Student: My target is the TnpV protein from Ructibacterium gallinarum: MTELTYTQNGDYLMPDLTAEVQSQRIGKYGMIRLKFLKNNRRSLYSAMKIKGTLMEHLTEMDKIAREQVEGMVSQMAQAESVTEQMKADNPLEWTRRMNNFKHSAEEIVISSLLHS

My starting nanobody, numbered sequentially like the target, is: QVQLVESGGGLVQAGGSLRLSCAVSGRYFGSNTVGWFRQAPGKEREFVAGIISSDGSTYVADSAKGRFTISRDNAKNSVYLQMDSLKPEDTALYYCAANYLNRAPYIGRLLSYLYWGQGTQVTVSS

Predicted complex (target, then binder):
């Protein structure tokens, strides 16, 4: 059983969160953005924490990144003729192709948006 | 890889017109949102106009409403910014940018664009 600890922040108590719980709240891409800010944009990170806007920023960045990856994968599949018929006829190859598209899309989104 | 190339910039007198073009190319570029941004010296890059590919909706910043019109030619994979009644305040480096979102809330946000052109200079003399 994980014991939660609390930190006083102004007029309320805020639970300290493990990396696993943080990932559930802000998503995969939000966590990548958080790590980048903490390691490479320390002044911006600190400012967002002080203003109380960090979690909103991370959840929005995760949403934007996720939608971009999904859109890009959809267009890659269309361009390569990876179809619902292929999924029915050869589900293992379909899965392999879709995973490769996702990996490629994630590399672009991480470098262009999350590490900006 | 998606590439964006702006053209049509130049020097024009106040009250004049220019048409900017954004040629979009790339293997995986299809139904994408395109936005125009500008950056004057010493200022932050700001949204000017955008077009959502999926429904053709257009959005123009308040500073440009009634003067600028954005349009798309799908056959040429190009987006155009028609700029009329130009003012010296419109002097800037103009960039086109693209993303894979087809939703209005993101059209004016810099951090929603994956690909950027090199920019084309617009200079409006008084």
């Amino acid at each position: 059983m994980t014991e939660l600890t609390y930190t006083q922040n102004g007029d309320y108590l805020m639970p300290d969160l493990t990396a696993e719980v943080q990932s559930q709240r802000i998503g995969k891409y939000g966590m990548i953005r958080l790590k980048f800010l903490k390691n490479n944009r320390r002044s911006l990170y600190s400012a967002m924490k002080i203003k109380g806007t960090l979690m909103e920023h991370l959840t929005e960045m995760d949403k934007i990144a996720r939608e971009q990856v999904e859109g890009m994968v959809s267009q890659m599949a269309q361009a390569e003729s990876v179809t619902e018929q292929m999924k029915a006829d050869n589900p293992l190859e379909w899965t392999r192709r879709m995973n490769n598209f996702k990996h490629s899309a994630e590399e672009i989104v991480i470098s262009s948006l999350l590490h900006s | 890889q998606v590439q964006l190339v702006e053209s049509g910039g130049g020097l024009v007198q106040a009250g004049g017109s220019l048409r900017l073009s954004c040629a979009v190319s790339g293997r995986y570029f299809g139904s994408n949102t395109v936005g125009w941004f500008r950056q004057a010296p010493g200022k932050e890059r700001e949204f000017v106009a955008g077009i959502i590919s999926s429904d053709g909706s257009t959005y123009v910043a308040d500073s440009a409403k009634g003067r600028f019109t954005i349009s798309r030619d799908n056959a040429k994979n190009s987006v155009y910014l028609q700029m009329d009644s130009l003012k010296p305040e419109d002097t800037a480096l103009y960039y086109c940018a693209a993303n894979y979102l087809n939703r209005a809330p993101y059209i004016g946000r810099l951090l929603s664009y994956l690909y950027w052109g090199q920019g084309t200079q617009v200079t409006v003399s008084s």

Where does it sit?

Tutor: On a helical surface. The binder's CDR3 covers target residues from Glu60 to Gln75 and from Ile108 to Leu113, while CDR1 reaches Gln75 through Glu80. All structures and outcomes here are computed, and none has been measured.

Student: What is your verdict on Y100L, L101S, R103I and Y115F: help, hindrance or neither?

Tutor: A large predicted hindrance, with no reliable pose. Binder Tyr100 lies against target Gly71, Met72 and Gln75, and Leu101 against Glu67 and Gln68. Shrinking both may cost packing.

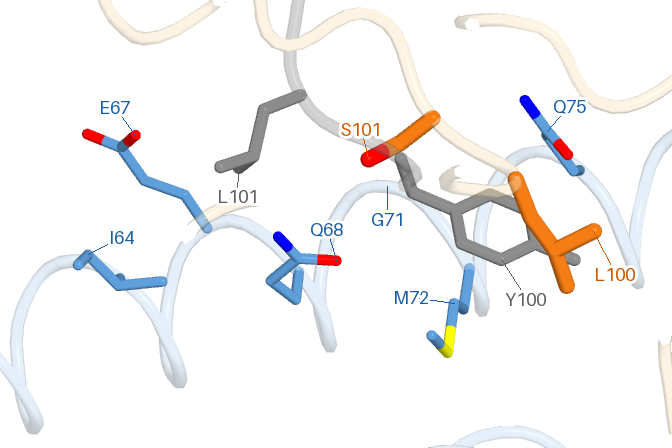
Y100L and L101S near target Gln68 and Met72, with old side chains gray, new ones orange and target residues blue. Here and below, any dashes link polar atoms that lie close in one sampled model; only those that persist from model to model count as bonds in the text.

Student: What do Y28K, L101F, Y113F and L114Y do to affinity?

Tutor: They lower it sharply in the prediction, leaving the placement uncertain. Lysine gives up binder Tyr28's ring against target Met76 and Ala79, and tyrosine may crowd Leu114's spot beside target Val109 and Leu113.

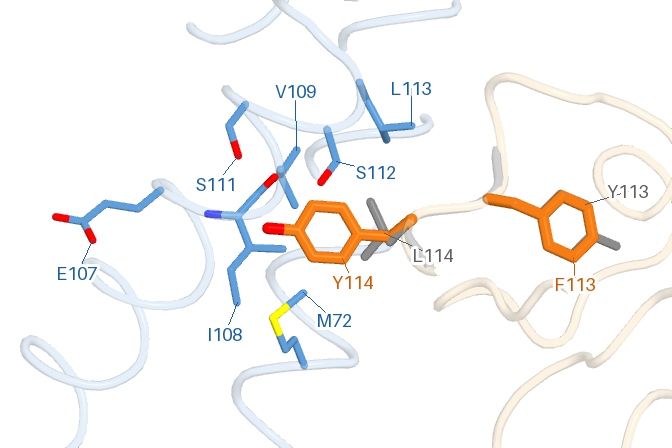
L114Y and Y113F near target Val109 and Leu113, laid onto the earlier pose.

Student: Might the R27S, Y106W, L111I and Y113S mutant bind more poorly?

Tutor: Yes, far poorer binding is expected. Serine cannot keep binder Arg27's salt bridge to target Glu80, but without a trustworthy pose I cannot single out an edit.

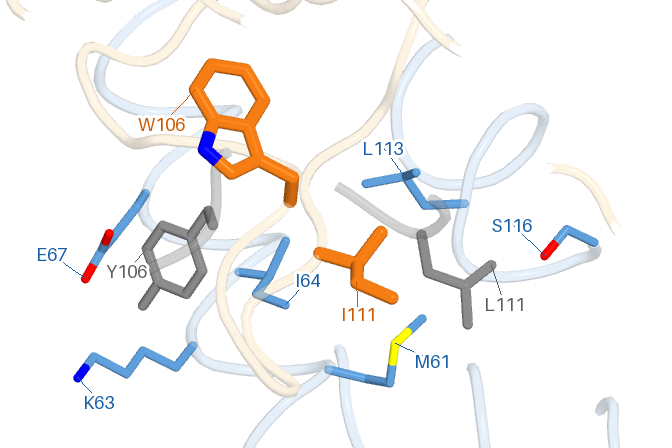
L111I and Y106W near target Met61 and Ile64, laid onto the earlier pose.

Student: Do Y28P, F29W, G30Y and L101V help or hinder?

Tutor: They hinder badly, by prediction, and no clear pose emerges. Proline removes binder Tyr28's hydrogen bond to target Glu80, and replacing flexible Gly30 could disturb its backbone bond to Gln75.

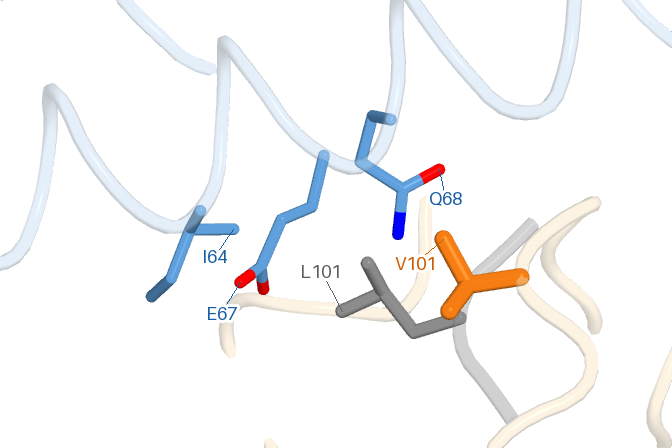
L101V near target Ile64, Glu67 and Gln68.

Student: How do L111I, S112A and L114N affect affinity?

Tutor: They raise predicted affinity greatly, and this mutant becomes the current lead. Binder Ile111 extends leucine's contact with target Met61 to Glu60 and Ile64. Ala112 keeps the backbone bond to Gln68 and adds packing on Ile64. Asn114 gives up leucine's contact with Val109 but hydrogen-bonds to target Gln68 and Ser112, suggesting that an amide suits these polar neighbours. The gain comes despite CDR1 losing its bonds to Glu80.

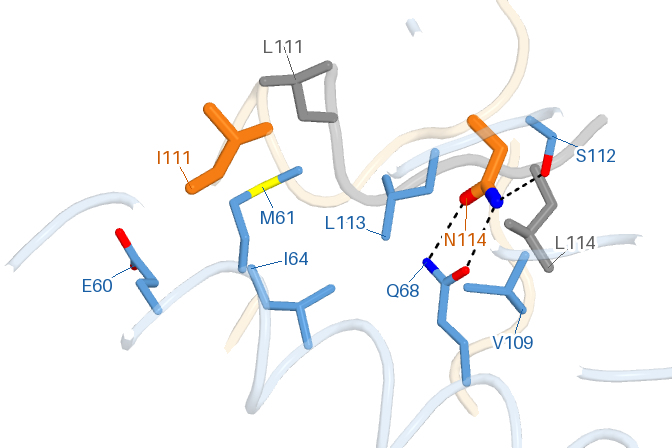
L114N and L111I near target Met61, Ile64, Gln68 and Ser112.

Student: Might adding S31Y, Y100W, L101G and P105E weaken binding?

Tutor: No, it should bind better, so these edits join the current lead. Binder Tyr31 still bonds to target Gln75, now through backbone, and reaches Met76, which serine did not. Trp100 keeps tyrosine's partners, Gln68, Met72 and Ile108, perhaps covering them more fully. Gly101 largely lets go of Glu67 and Gln68, while binder Arg103 settles against Glu67. Glu105, like the proline, makes no lasting contact.

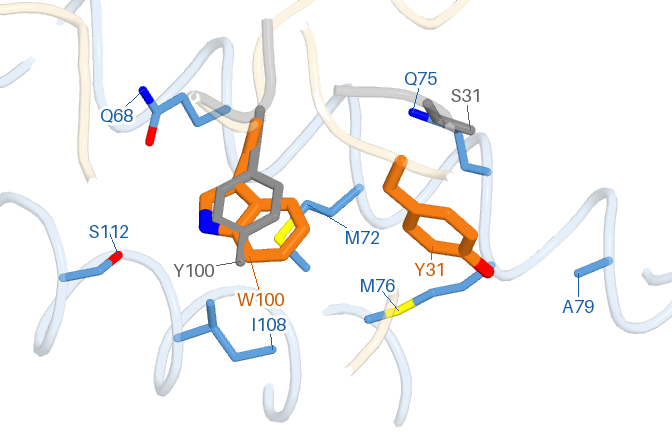
Y100W and S31Y near target Met72, Gln75, Met76 and Ile108.

Student: What is your verdict on Y28V, N99D, Y106M and Y115N?

Tutor: A major predicted hindrance, without a dependable pose. Three binder rings go at once: Tyr28 from target Met76 and Ile108, Tyr106 from Ile64 and Glu67, and Tyr115 from Ser112. That may strip away too much packing.

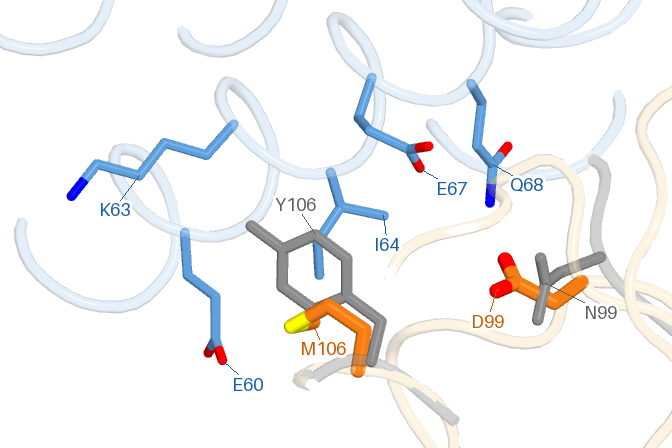
Y106M and N99D near target Ile64, Glu67 and Gln68, laid onto the earlier pose.

Student: What do Y31R, G101I, N102P and A112V do to affinity?

Tutor: They lower it in the model, and the binder sits differently. Its Arg31 leaves target Gln75 and Met76 and only grazes Met61. Pro102 loses asparagine's backbone bond to Glu67, and joins Ile101 against target Ser112. Val112 meets Met72 instead of Ile64. The new contacts apparently do not repay the old.

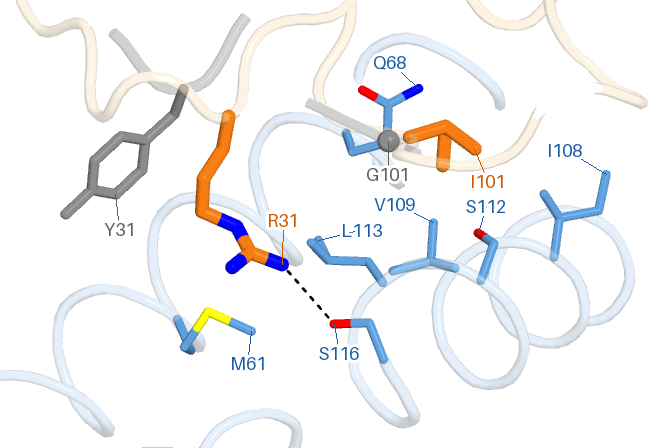
Y31R and G101I near target Met61, Gln68 and Ser112, with the old binder laid onto the new pose.

Student: Might Y31R, G101L, N102V and A112F give poorer binding?

Tutor: Yes, much poorer binding is expected, with no convincing pose. Binder Tyr31's ring again disappears from target Met76, and phenylalanine may be too large where Ala112 nestles against Ile64.

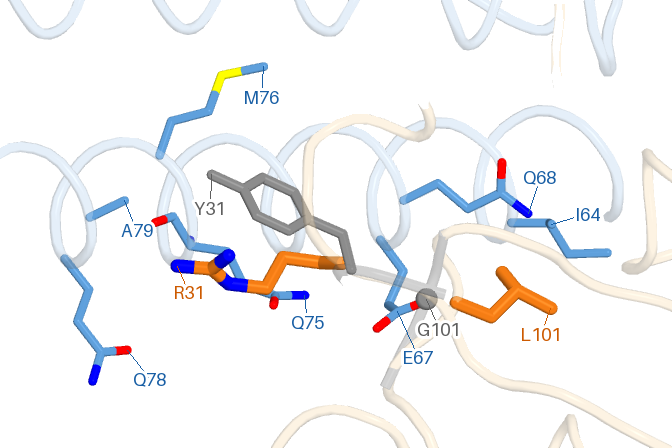
Y31R and G101L near target Glu67, Gln68, Gln75 and Met76, laid onto the earlier pose.

Student: Are G30S, N32L, N99S and Y106W a help or a hindrance?

Tutor: A predicted help, and all are carried into the current lead. Binder Ser99 hydrogen-bonds to target Gln68, which asparagine only brushed. Trp106 keeps tyrosine's contact with Ile64, spreads onto Glu60 and Lys63, and hydrogen-bonds to Glu67. Its broad ring, with an NH donor, plausibly suits this greasy patch edged with charges, though it also appeared in an earlier losing combination. Positions 30 and 32 contribute little contact before or after.

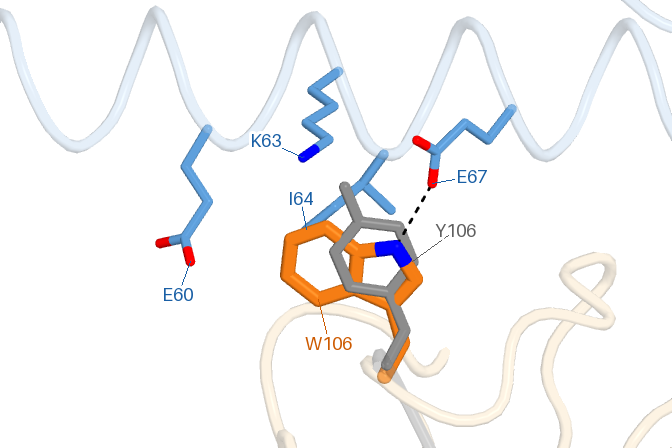
Y106W near target Glu60, Lys63, Ile64 and Glu67.

Student: What happens to affinity with Y28F, Y31E and R103E?

Tutor: Predicted affinity falls steeply, and the pose is unresolved. Binder Arg103 forms a salt bridge with target Glu67, so glutamate would probably turn attraction into repulsion. Glu31 also removes a ring from Met76.

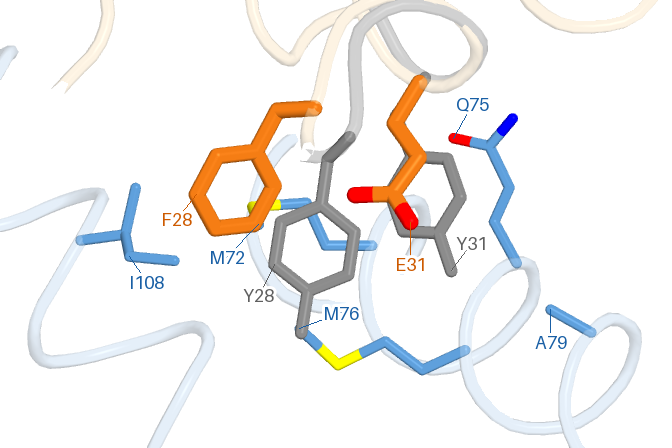
Y31E and Y28F near target Gln75 and Met76, laid onto the earlier pose.

Student: Might restoring starting residues through Y31S, G101L, W106Y and N114L weaken binding?

Tutor: Yes, it should be far weaker, with no secure placement. Leucine cannot make binder Asn114's side-chain hydrogen bonds at target Gln68 and Ser112, and the smaller residues at 31 and 106 likely cover less surface. All four were compatible with the starting pose, so context seems to matter.

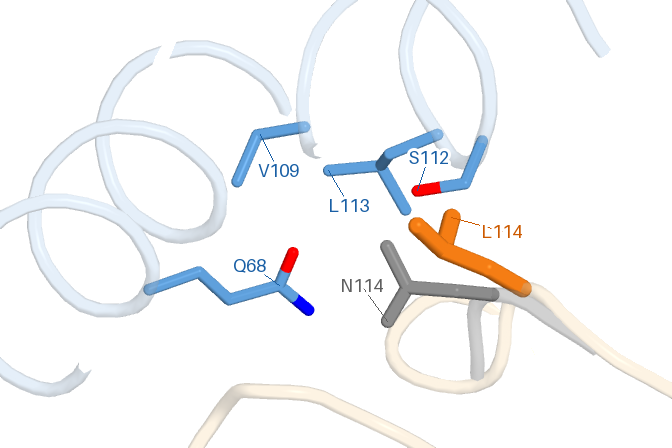
N114L near target Gln68, Ser112 and Leu113, laid onto the earlier pose.

Student: Your verdict on Y31S, R103N, I111V and Y115G?

Tutor: A large predicted hindrance. Binder Ser31 bonds to target Gln75 but loses Met76. Asn103 trades the Glu67 salt bridge for a hydrogen bond. Val111 keeps Met61 but misses Ile64, and Gly115 loses tyrosine's contact with target Ser112. Each side chain shrinks, and the losses probably add up.

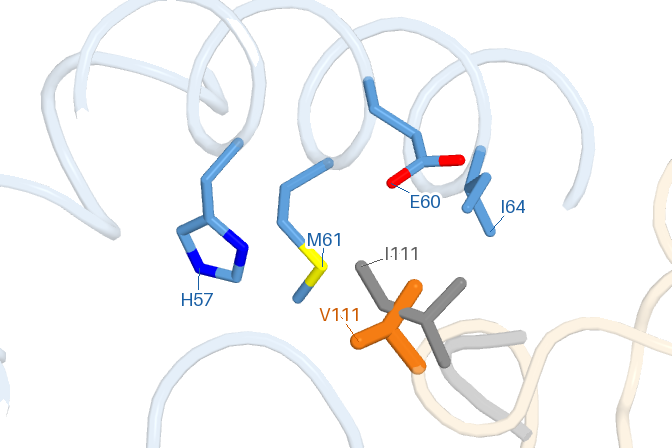
I111V near target His57, Glu60, Met61 and Ile64.

Student: What do N102Y, R109Q, I111V and N114Y do to affinity?

Tutor: They reduce it heavily in the prediction, and no credible pose remains. Neutral glutamine forfeits binder Arg109's salt bridge to target Glu60, while tyrosine may not fit where Asn114 bonds to Gln68 and Ser112.

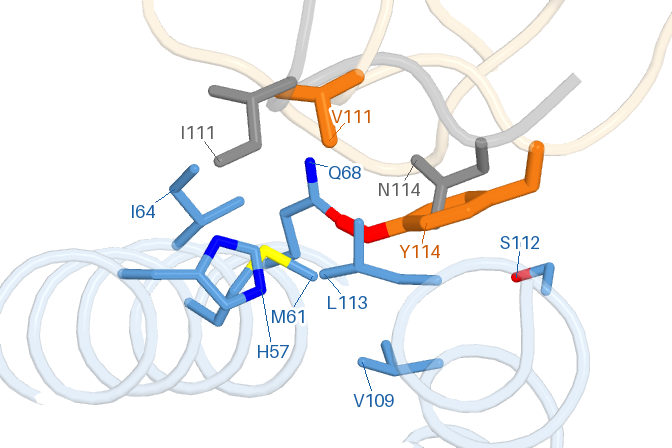
N114Y and I111V near target Ile64, Gln68 and Ser112.

Student: Might the Y31M, S99D, N102M and Y115F mutant bind more poorly?

Tutor: Yes, far poorer binding is expected, again with an uncertain pose. Aspartate puts a charge where binder Ser99 bonds to target Gln68, near acidic Glu67, and methionine replaces Tyr31's ring on Met76. Either could matter.

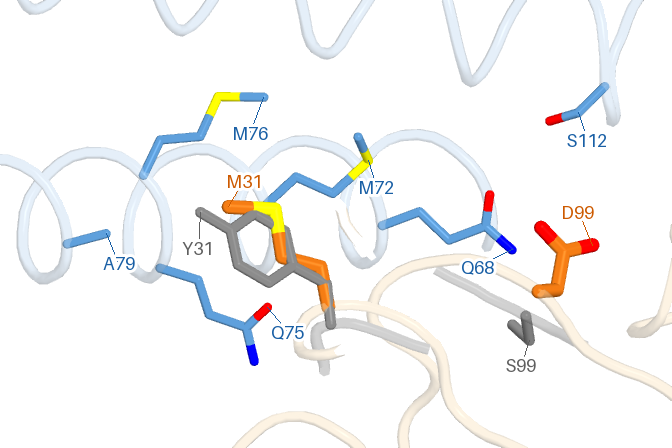
Y31M and S99D near target Gln68, Gln75 and Met76.

Student: Which design is best overall?

Tutor: The current lead, which added G30S, N32L, N99S and Y106W to the two earlier gains. It has a confidently modelled interface and is predicted to bind far better than the start. Its sequence is: QVQLVESGGGLVQAGGSLRLSCAVSGRYFSYLTVGWFRQAPGKEREFVAGIISSDGSTYVADSAKGRFTISRDNAKNSVYLQMDSLKPEDTALYYCAASWGNRAEWIGRLIAYNYWGQGTQVTVSS

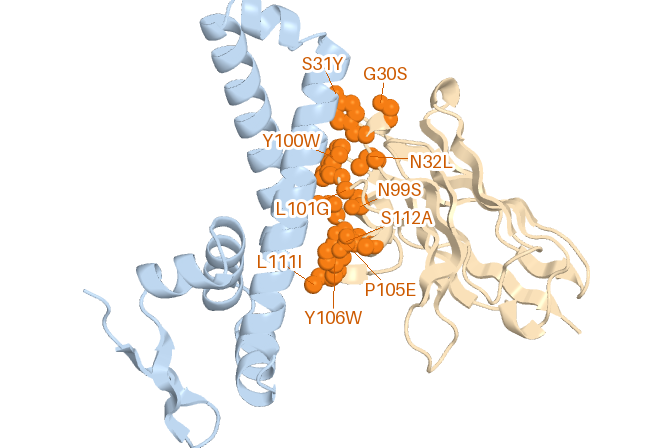
The whole final complex, with the target pale blue, the binder pale orange and side chains that differ from the start as orange spheres.

Student: So what does this target want from a binder?

Tutor: The predictions favor aromatic rings on its nonpolar patches: binder Tyr28 and Tyr31 on target Met76, Trp100 on Met72 and Ile108, and Trp106 on Ile64. Binder Ile111 and small Ala112 complete the packing around Met61 and Ile64, and Tyr115 rests on target Ser112.

They also favor compact, neutral hydrogen-bonding residues, binder Ser99 and Asn114, at target Gln68, and positive Arg103 and Arg109 opposite Glu67 and Glu60. Binder Glu105 pairs with Lys63, though it sits close to the like-charged Glu67.

They discourage removing those rings or arginines, placing acids at binder positions 99 or 103, shortening Ile111, and adding bulk at 112 or 114. Since the edits always come in groups, each single-position preference remains an inference.